# Minibinder variants against a Bacteroidota PIN domain-containing protein

Target, a PIN domain-containing protein from Bacteroidota: MGVIFDTNILIAIVRAGDQSGILKYLNPVNSKVYISIVSEGEIKSLALQNKWGSNRINALERLLNQITIIDITNVGINTYSEIDSYSQLRNPSFKKYPFTTPRNMGKNDLWIASLAALLGLELVTADSDFDHLHDVFCDVKRIDQREFLPFFIKN

Starting binder: MRRRKPKDEVWLDFLLFIETLDPDDPAVRELRRAAERAQADPSEANLAEFKARFRDVYLAVLAREGRLARR

Co-folded model of the target and the binder:
Amino acid sequence: MGVIFDTNILIAIVRAGDQSGILKYLNPVNSKVYISIVSEGEIKSLALQNKWGSNRINALERLLNQITIIDITNVGINTYSEIDSYSQLRNPSFKKYPFTTPRNMGKNDLWIASLAALLGLELVTADSDFDHLHDVFCDVKRIDQREFLPFFIKN
Amino acid sequence: MRRRKPKDEVWLDFLLFIETLDPDDPAVRELRRAAERAQADPSEANLAEFKARFRDVYLAVLAREGRLARR
Repeated sequence: MGVIFDTNILIAIVRAGDQSGILKYLNPVNSKVYISIVSEGEIKSLALQNKWGSNRINALERLLNQITIIDITNVGINTYSEIDSYSQLRNPSFKKYPFTTPRNMGKNDLWIASLAALLGLELVTADSDFDHLHDVFCDVKRIDQREFLPFFIKN
Repeated sequence: MRRRKPKDEVWLDFLLFIETLDPDDPAVRELRRAAERAQADPSEANLAEFKARFRDVYLAVLAREGRLARR
């Protein structure tokens, strides 16, 4: 079993004062960790926008060295299309939906969810934007952001 | 739509993908067998084996194409 982190999970890990502690919390069984290449693009853009200092850049580099980064391919196109149309309540394969308000997912989030569904990865996120996918397309492990607080407090 | 076996959209992507591969490759043959078992009996164990083998073969293809990285 593997896990895929969304972009905000990566940001939390890089910002944590106790990086090994937050990693153990997020991935207690030490499953293999994957991200989409779209998340690498997003976090590197954020690093530039926020003018991250050398300590945070080094933390990012160390984290990315431990993670397998998966490129975008055409293999998951049907999975992507099914997730997006389902999220918008407009997928002909579904007669009923476990939610009522159409969701226009971000395009990068759709790629992340597509990898989770395609490859059977547990999607680890702090974002409720993936909740409607749980037990339909993939397993979603949603972390309450407040649980990150101990890892940002210096020991 | 609580229990689909395997998820229909993943199944289509899998079928399209596996047809691009060498059918005589032992890893491809084992993946086909795992897919057949999961289709015939979509138990948690059979689905997990199918997904693990699909993931391994898919990632091996990406690695050969230079599309899998650690930075």

All structures and outcomes here were computed, and none was measured in an experiment.

## Val10Trp

With Val10Trp in the starting binder, the first reference, predicted binding stayed put. This loop valine had rested against target Leu118, whereas tryptophan only grazed target Thr79 and Leu118. The larger ring apparently found nowhere to bury itself.

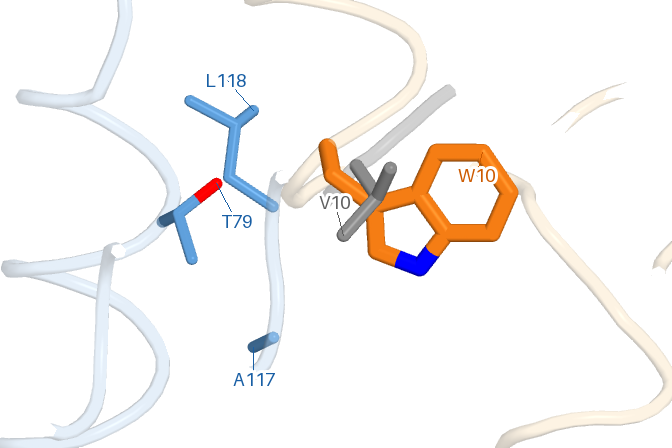
Val10Trp, with the old side chain in gray, the new one in orange, and target Thr79, Ala117 and Leu118 in blue. In every panel, a dashed line is a polar contact in that particular model; the discussion ignores those that don't recur across predictions.

## Phe17Asn

Phe17Asn was predicted to leave the binder holding the target far less tightly. In the first helix, phenylalanine had covered target Val75. Asparagine could not be placed reliably, but a small polar amide is probably a poor substitute for a ring on this hydrophobic spot.

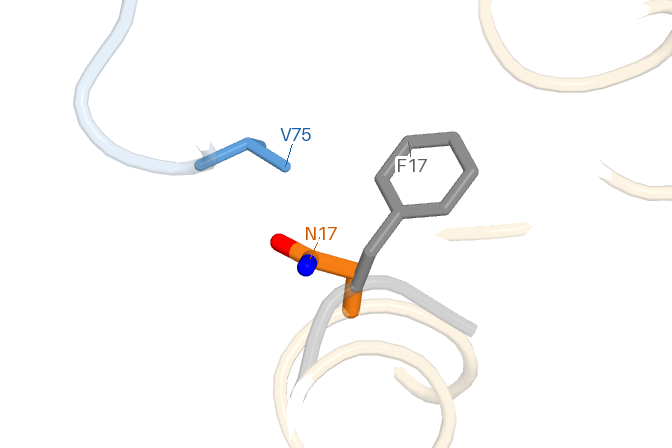
Phe17Asn beside target Val75.

## Arg2Leu

The Arg2Leu form performed on a par with the reference in the predictions. Near the binder's N terminus, a salt bridge to target Asp135 gave way to a nonpolar contact with target Val136, possibly an even trade.

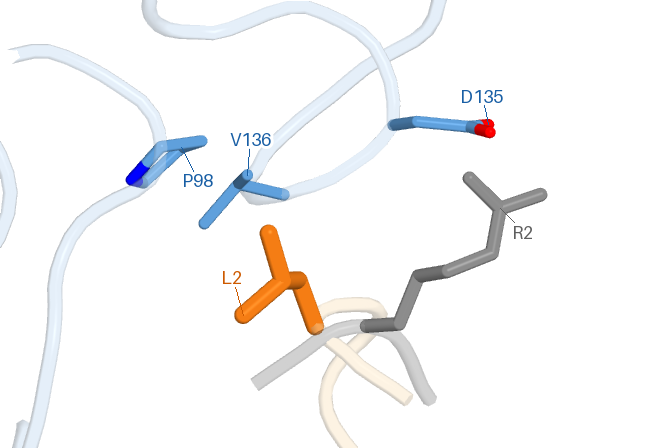
Arg2Leu with target Pro98, Asp135 and Val136.

## Lys7Gln

Computed binding after Lys7Gln was about level with that of the reference. The loop lysine had leaned on target Val136, and glutamine made no lasting contact, suggesting that neither this contact nor the charge mattered much.

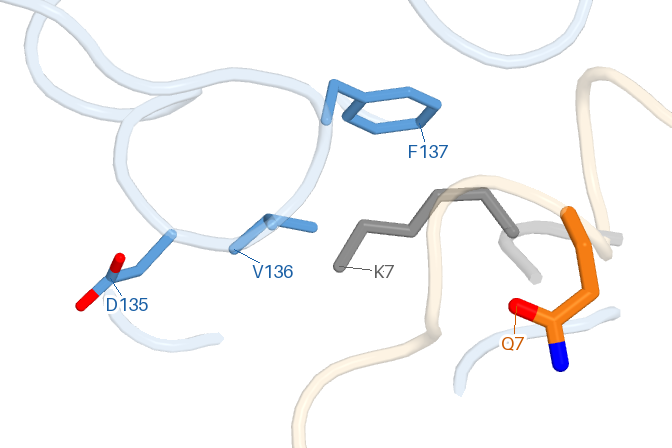
Lys7Gln with target Asp135, Val136 and Phe137.

## Ala69Gln

When the binder carried Ala69Gln, its predicted affinity held steady. Both residues, in the C-terminal loop, made a backbone-to-backbone hydrogen bond with target Ile69. Such a bond does not involve the side chain, which may explain the tolerance.

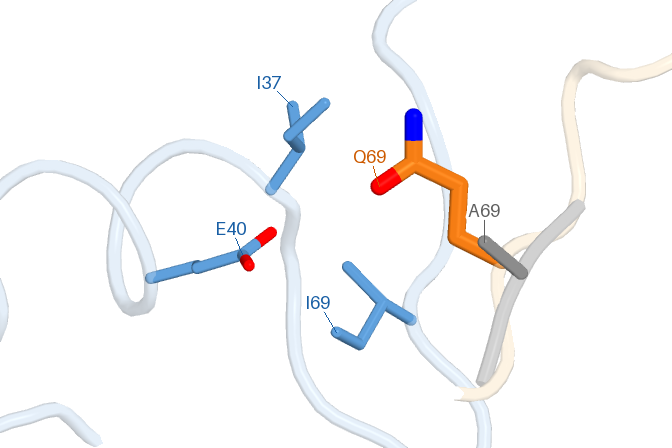
Ala69Gln with target Ile37, Glu40 and Ile69.

## Lys7Tyr

Making Lys7Tyr left modelled binding about where it was. Tyrosine lost the lysine's contact with target Val136 without finding a stable partner, and binder Glu9 came off target Thr79. An aromatic ring seemed to offer no more here than an amide had.

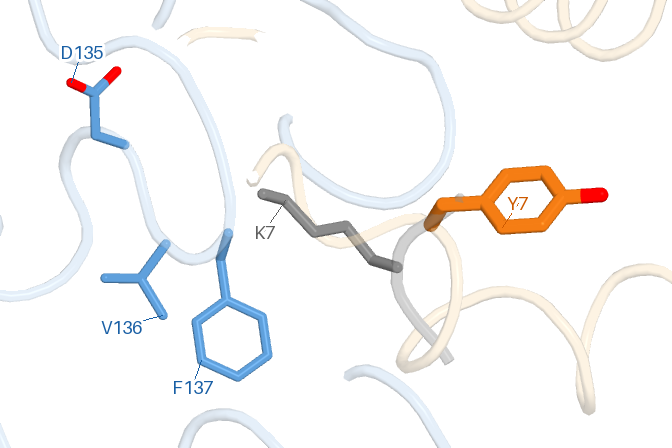
Lys7Tyr with target Asp135, Val136 and Phe137.

## Asp13Ala

Asp13Ala left the binder gripping the target less tightly in the prediction. From the first helix, aspartate had nestled against target Val75, Gly76, Asn78 and Leu118, hydrogen bonding to both the backbones and side chains of target Asn78 and Thr79. Alanine's placement was uncertain, but its methyl group cannot accept hydrogen bonds, a likely reason for the loss.

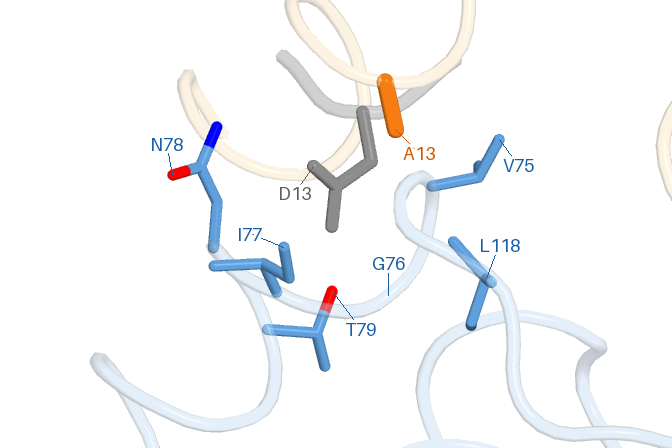
Asp13Ala with target Val75, Gly76, Ile77, Asn78, Thr79 and Leu118.

## Arg4Lys

Against the target, the Arg4Lys candidate was predicted to do about as well as the reference. The loop arginine had no persistent contact, and lysine merely brushed target Asp135. The mutation kept the positive charge at what looked like a peripheral site.

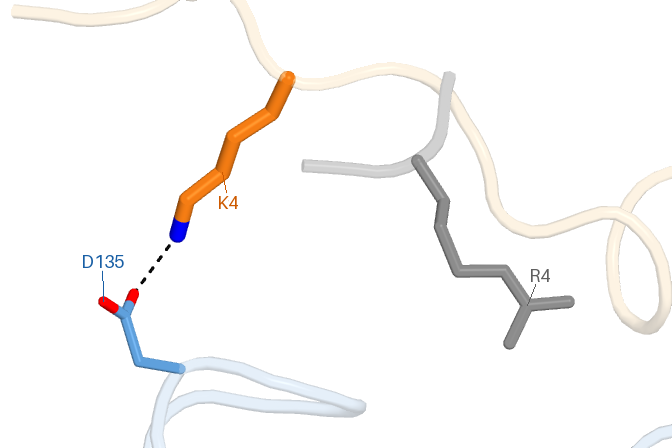
Arg4Lys near target Asp135, with the old binder laid onto the new pose.

## Trp11Thr

Predicted binding after Trp11Thr was better than that of the reference, and this candidate took its place. Neither residue, just ahead of the first helix, touched the target steadily, so direct contacts did not explain the gain.

Elsewhere, binder Met1 met target Lys95, and binder Lys5 gained a salt bridge to target Asp135 and a hydrogen bond to its backbone. Binder Glu9 left target Thr79 and the like-charged Glu82. Removing the bulky ring may have let the loop settle into more favorable charge pairings.

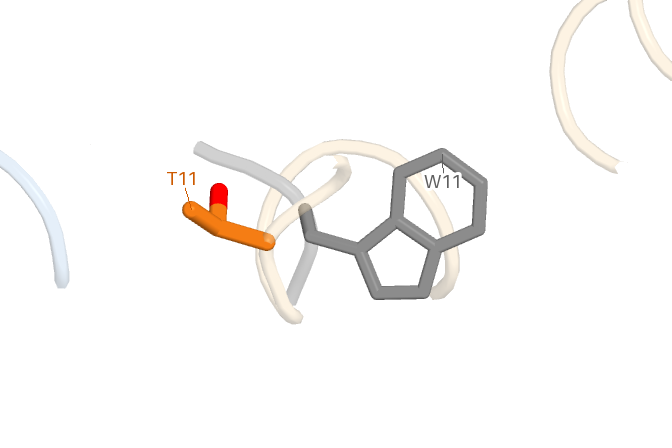
Trp11Thr, with no target residue close enough to be drawn.

## Arg67His

Once the binder also carried Arg67His, its expected affinity rose sharply, making Trp11Thr/Arg67His the reference. The loop arginine had formed a salt bridge and a backbone-to-backbone hydrogen bond with target Asp71, while also reaching target Thr73 and the Ile72 backbone. Histidine lay against target Asp71 alone and hydrogen bonded to it.

Binder Arg2 gained a hydrogen bond to target Ser93, and binder Lys51 engaged target Gly120 and the Leu118 backbone. Binder Phe14 and Tyr58 lost contact with target Leu118. The compact ring may have fitted better, though the contacts did not readily explain so large a gain.

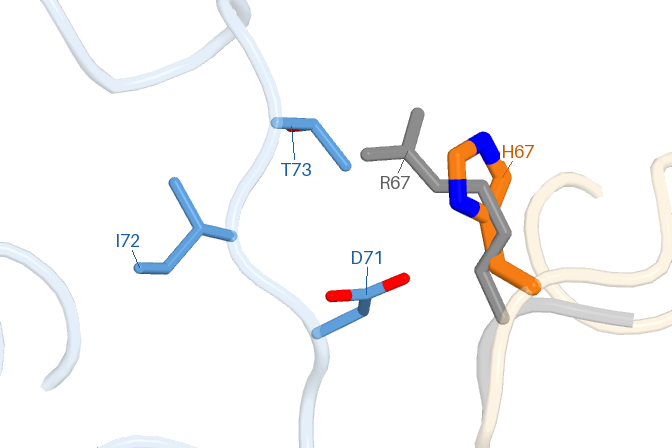
Arg67His with target Asp71, Ile72 and Thr73.

## Phe14His

With Phe14His added, predicted binding went up, and Trp11Thr/Phe14His/Arg67His became the reference. Phenylalanine in the first helix had no stable target contact, whereas histidine hydrogen bonded to the backbone of target Leu118. A ring able to donate a hydrogen bond probably suited this spot better. The gain came even though binder Lys7 left target Val136 and binder Lys51 lost its bonds to the backbones of target Ala117 and Leu118.

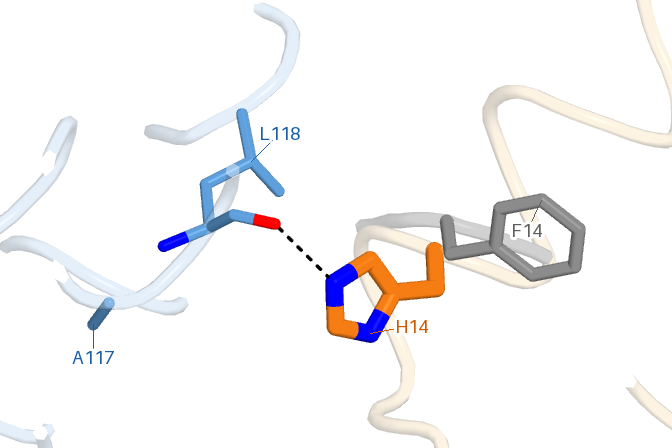
Phe14His with target Ala117 and Leu118.

## Asp13Pro

Asp13Pro was expected to leave the binder attached far less tightly. Aspartate had hydrogen bonded to the target backbone from Ile77 to Thr79 and to the side chains of target Asn78 and Thr79. Proline only rested on target Asn78, while binder Tyr58 regained target Leu118. As with alanine, losing the carboxylate's bonds was the likely cause, and proline's rigid backbone may have added to the cost.

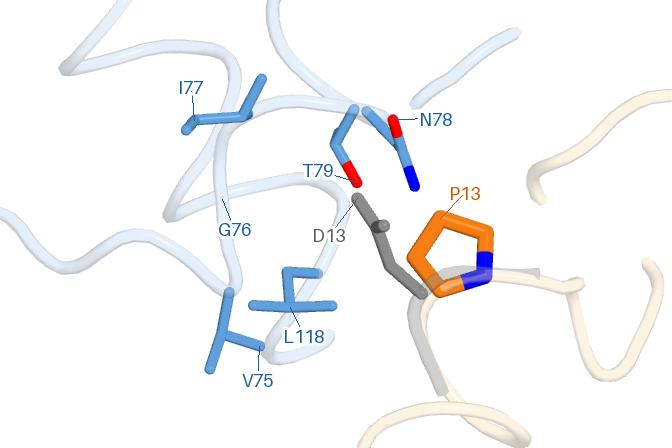
Asp13Pro with target Val75, Gly76, Ile77, Asn78, Thr79 and Leu118.

## Arg55Lys

The Arg55Lys form roughly matched the reference in computed binding. In the third helix, arginine had lain against target Tyr34, Leu119 and Leu121 and bonded to the Leu119 backbone. Lysine kept the leucine contacts and hydrogen bonded to target Tyr34 instead, so either long, basic side chain seemed adequate.

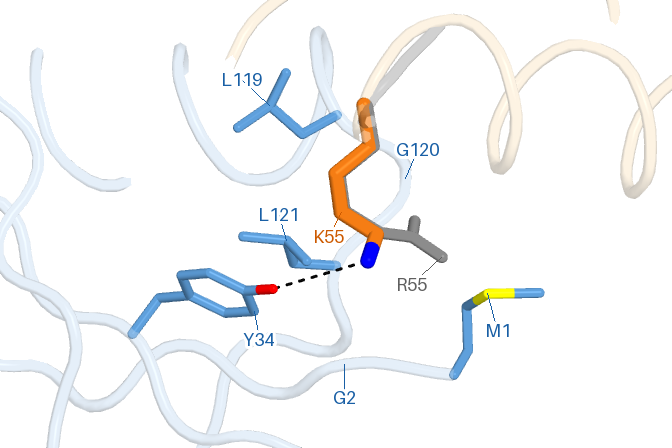
Arg55Lys with target Met1, Gly2, Tyr34, Leu119, Gly120 and Leu121.

## Tyr58Leu

Modelled binding after Tyr58Leu was on par with that of the reference. Leucine kept this third-helix position on target Val75 but gave up tyrosine's hydrogen bond to target Thr73 and its contact with target Leu119. Binder Lys7 regained target Val136, and binder Arg55 left target Leu121. Hydrophobic cover for target Val75 may have been enough here.

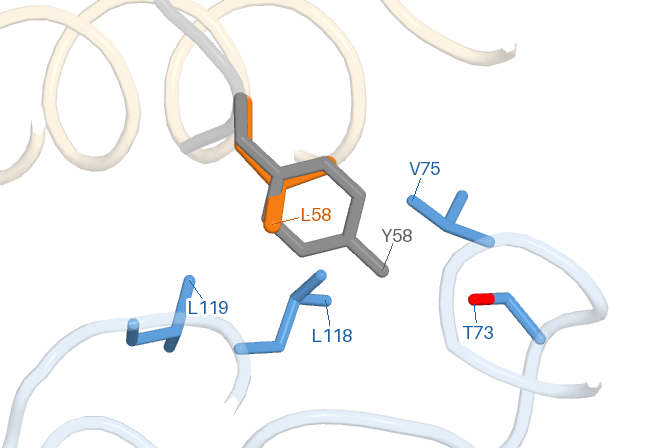
Tyr58Leu with target Thr73, Val75, Leu118 and Leu119.

## Lys5Arg

With the binder carrying Lys5Arg, predicted affinity held steady. Both loop residues touched target Asp135 and Val136, formed a salt bridge with that aspartate and bonded to its backbone, which likely made them interchangeable. Binder Lys7 again picked up target Val136, to no evident benefit.

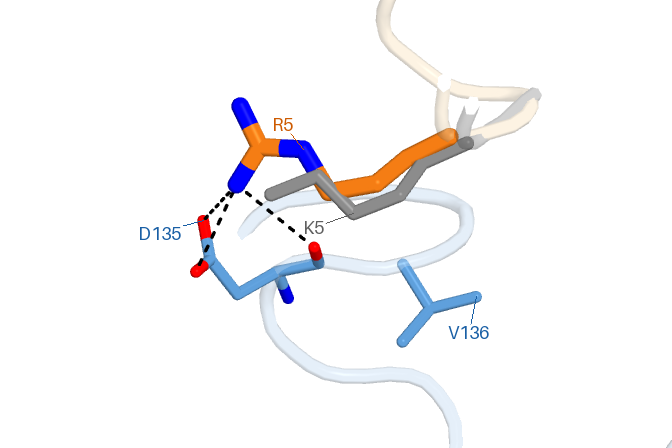
Lys5Arg with target Asp135 and Val136.

## Leu59Gly

When Leu59Gly was made, predicted binding went down. Leucine in the third helix had sat against target Tyr34 and Ile70, and glycine held neither. Among other shifts, binder Tyr58 moved onto target Ile70 and lost its bond to target Thr73, while binder His67 lost a backbone pairing with target Asp71. The missing hydrophobic bulk probably mattered, and glycine may also have loosened the helix.

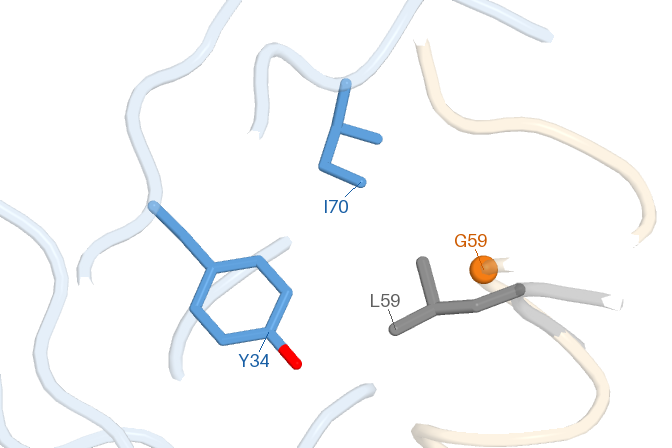
Leu59Gly with target Tyr34 and Ile70.

## Trp11Thr/Phe14His/Arg67His

The best candidate overall was Trp11Thr/Phe14His/Arg67His, which had a confidently modelled interface and was predicted to bind far better than the starting binder.

Final binder: MRRRKPKDEVTLDHLLFIETLDPDDPAVRELRRAAERAQADPSEANLAEFKARFRDVYLAVLAREGHLARR

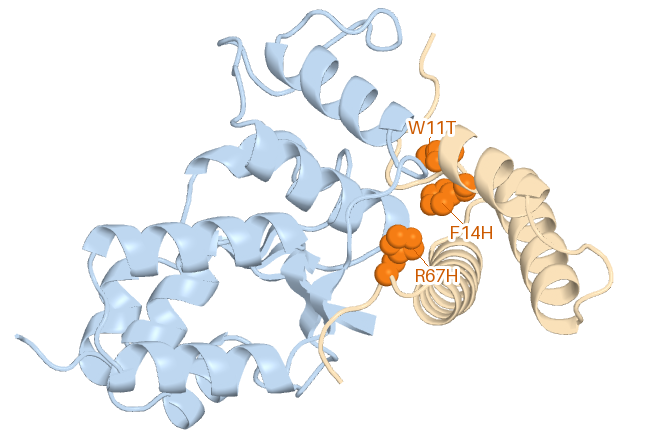
The whole final complex, with the target in pale blue, the binder in pale orange and the side chains that differ from the start as orange spheres.

In the binder's first helix, the predictions favored aspartate at 13 for hydrogen bonds to target Ile77 through Thr79, histidine at 14 for the backbone of target Leu118, and a large hydrophobic residue at 17 over target Val75. In the third helix, they favored leucine at 59 against target Tyr34 and Ile70, and accepted arginine or lysine at 55 and tyrosine or leucine at 58.

In the binder's loops, they preferred histidine to arginine at 67, beside target Asp71, and threonine to tryptophan at 11. Either lysine or arginine at 5 paired with target Asp135, and positions 2, 4, 7, 10 and 69 tolerated the mutations tried. The changes to avoid, by these predictions, were removing the carboxylate at 13 and stripping hydrophobic bulk from 17 or 59.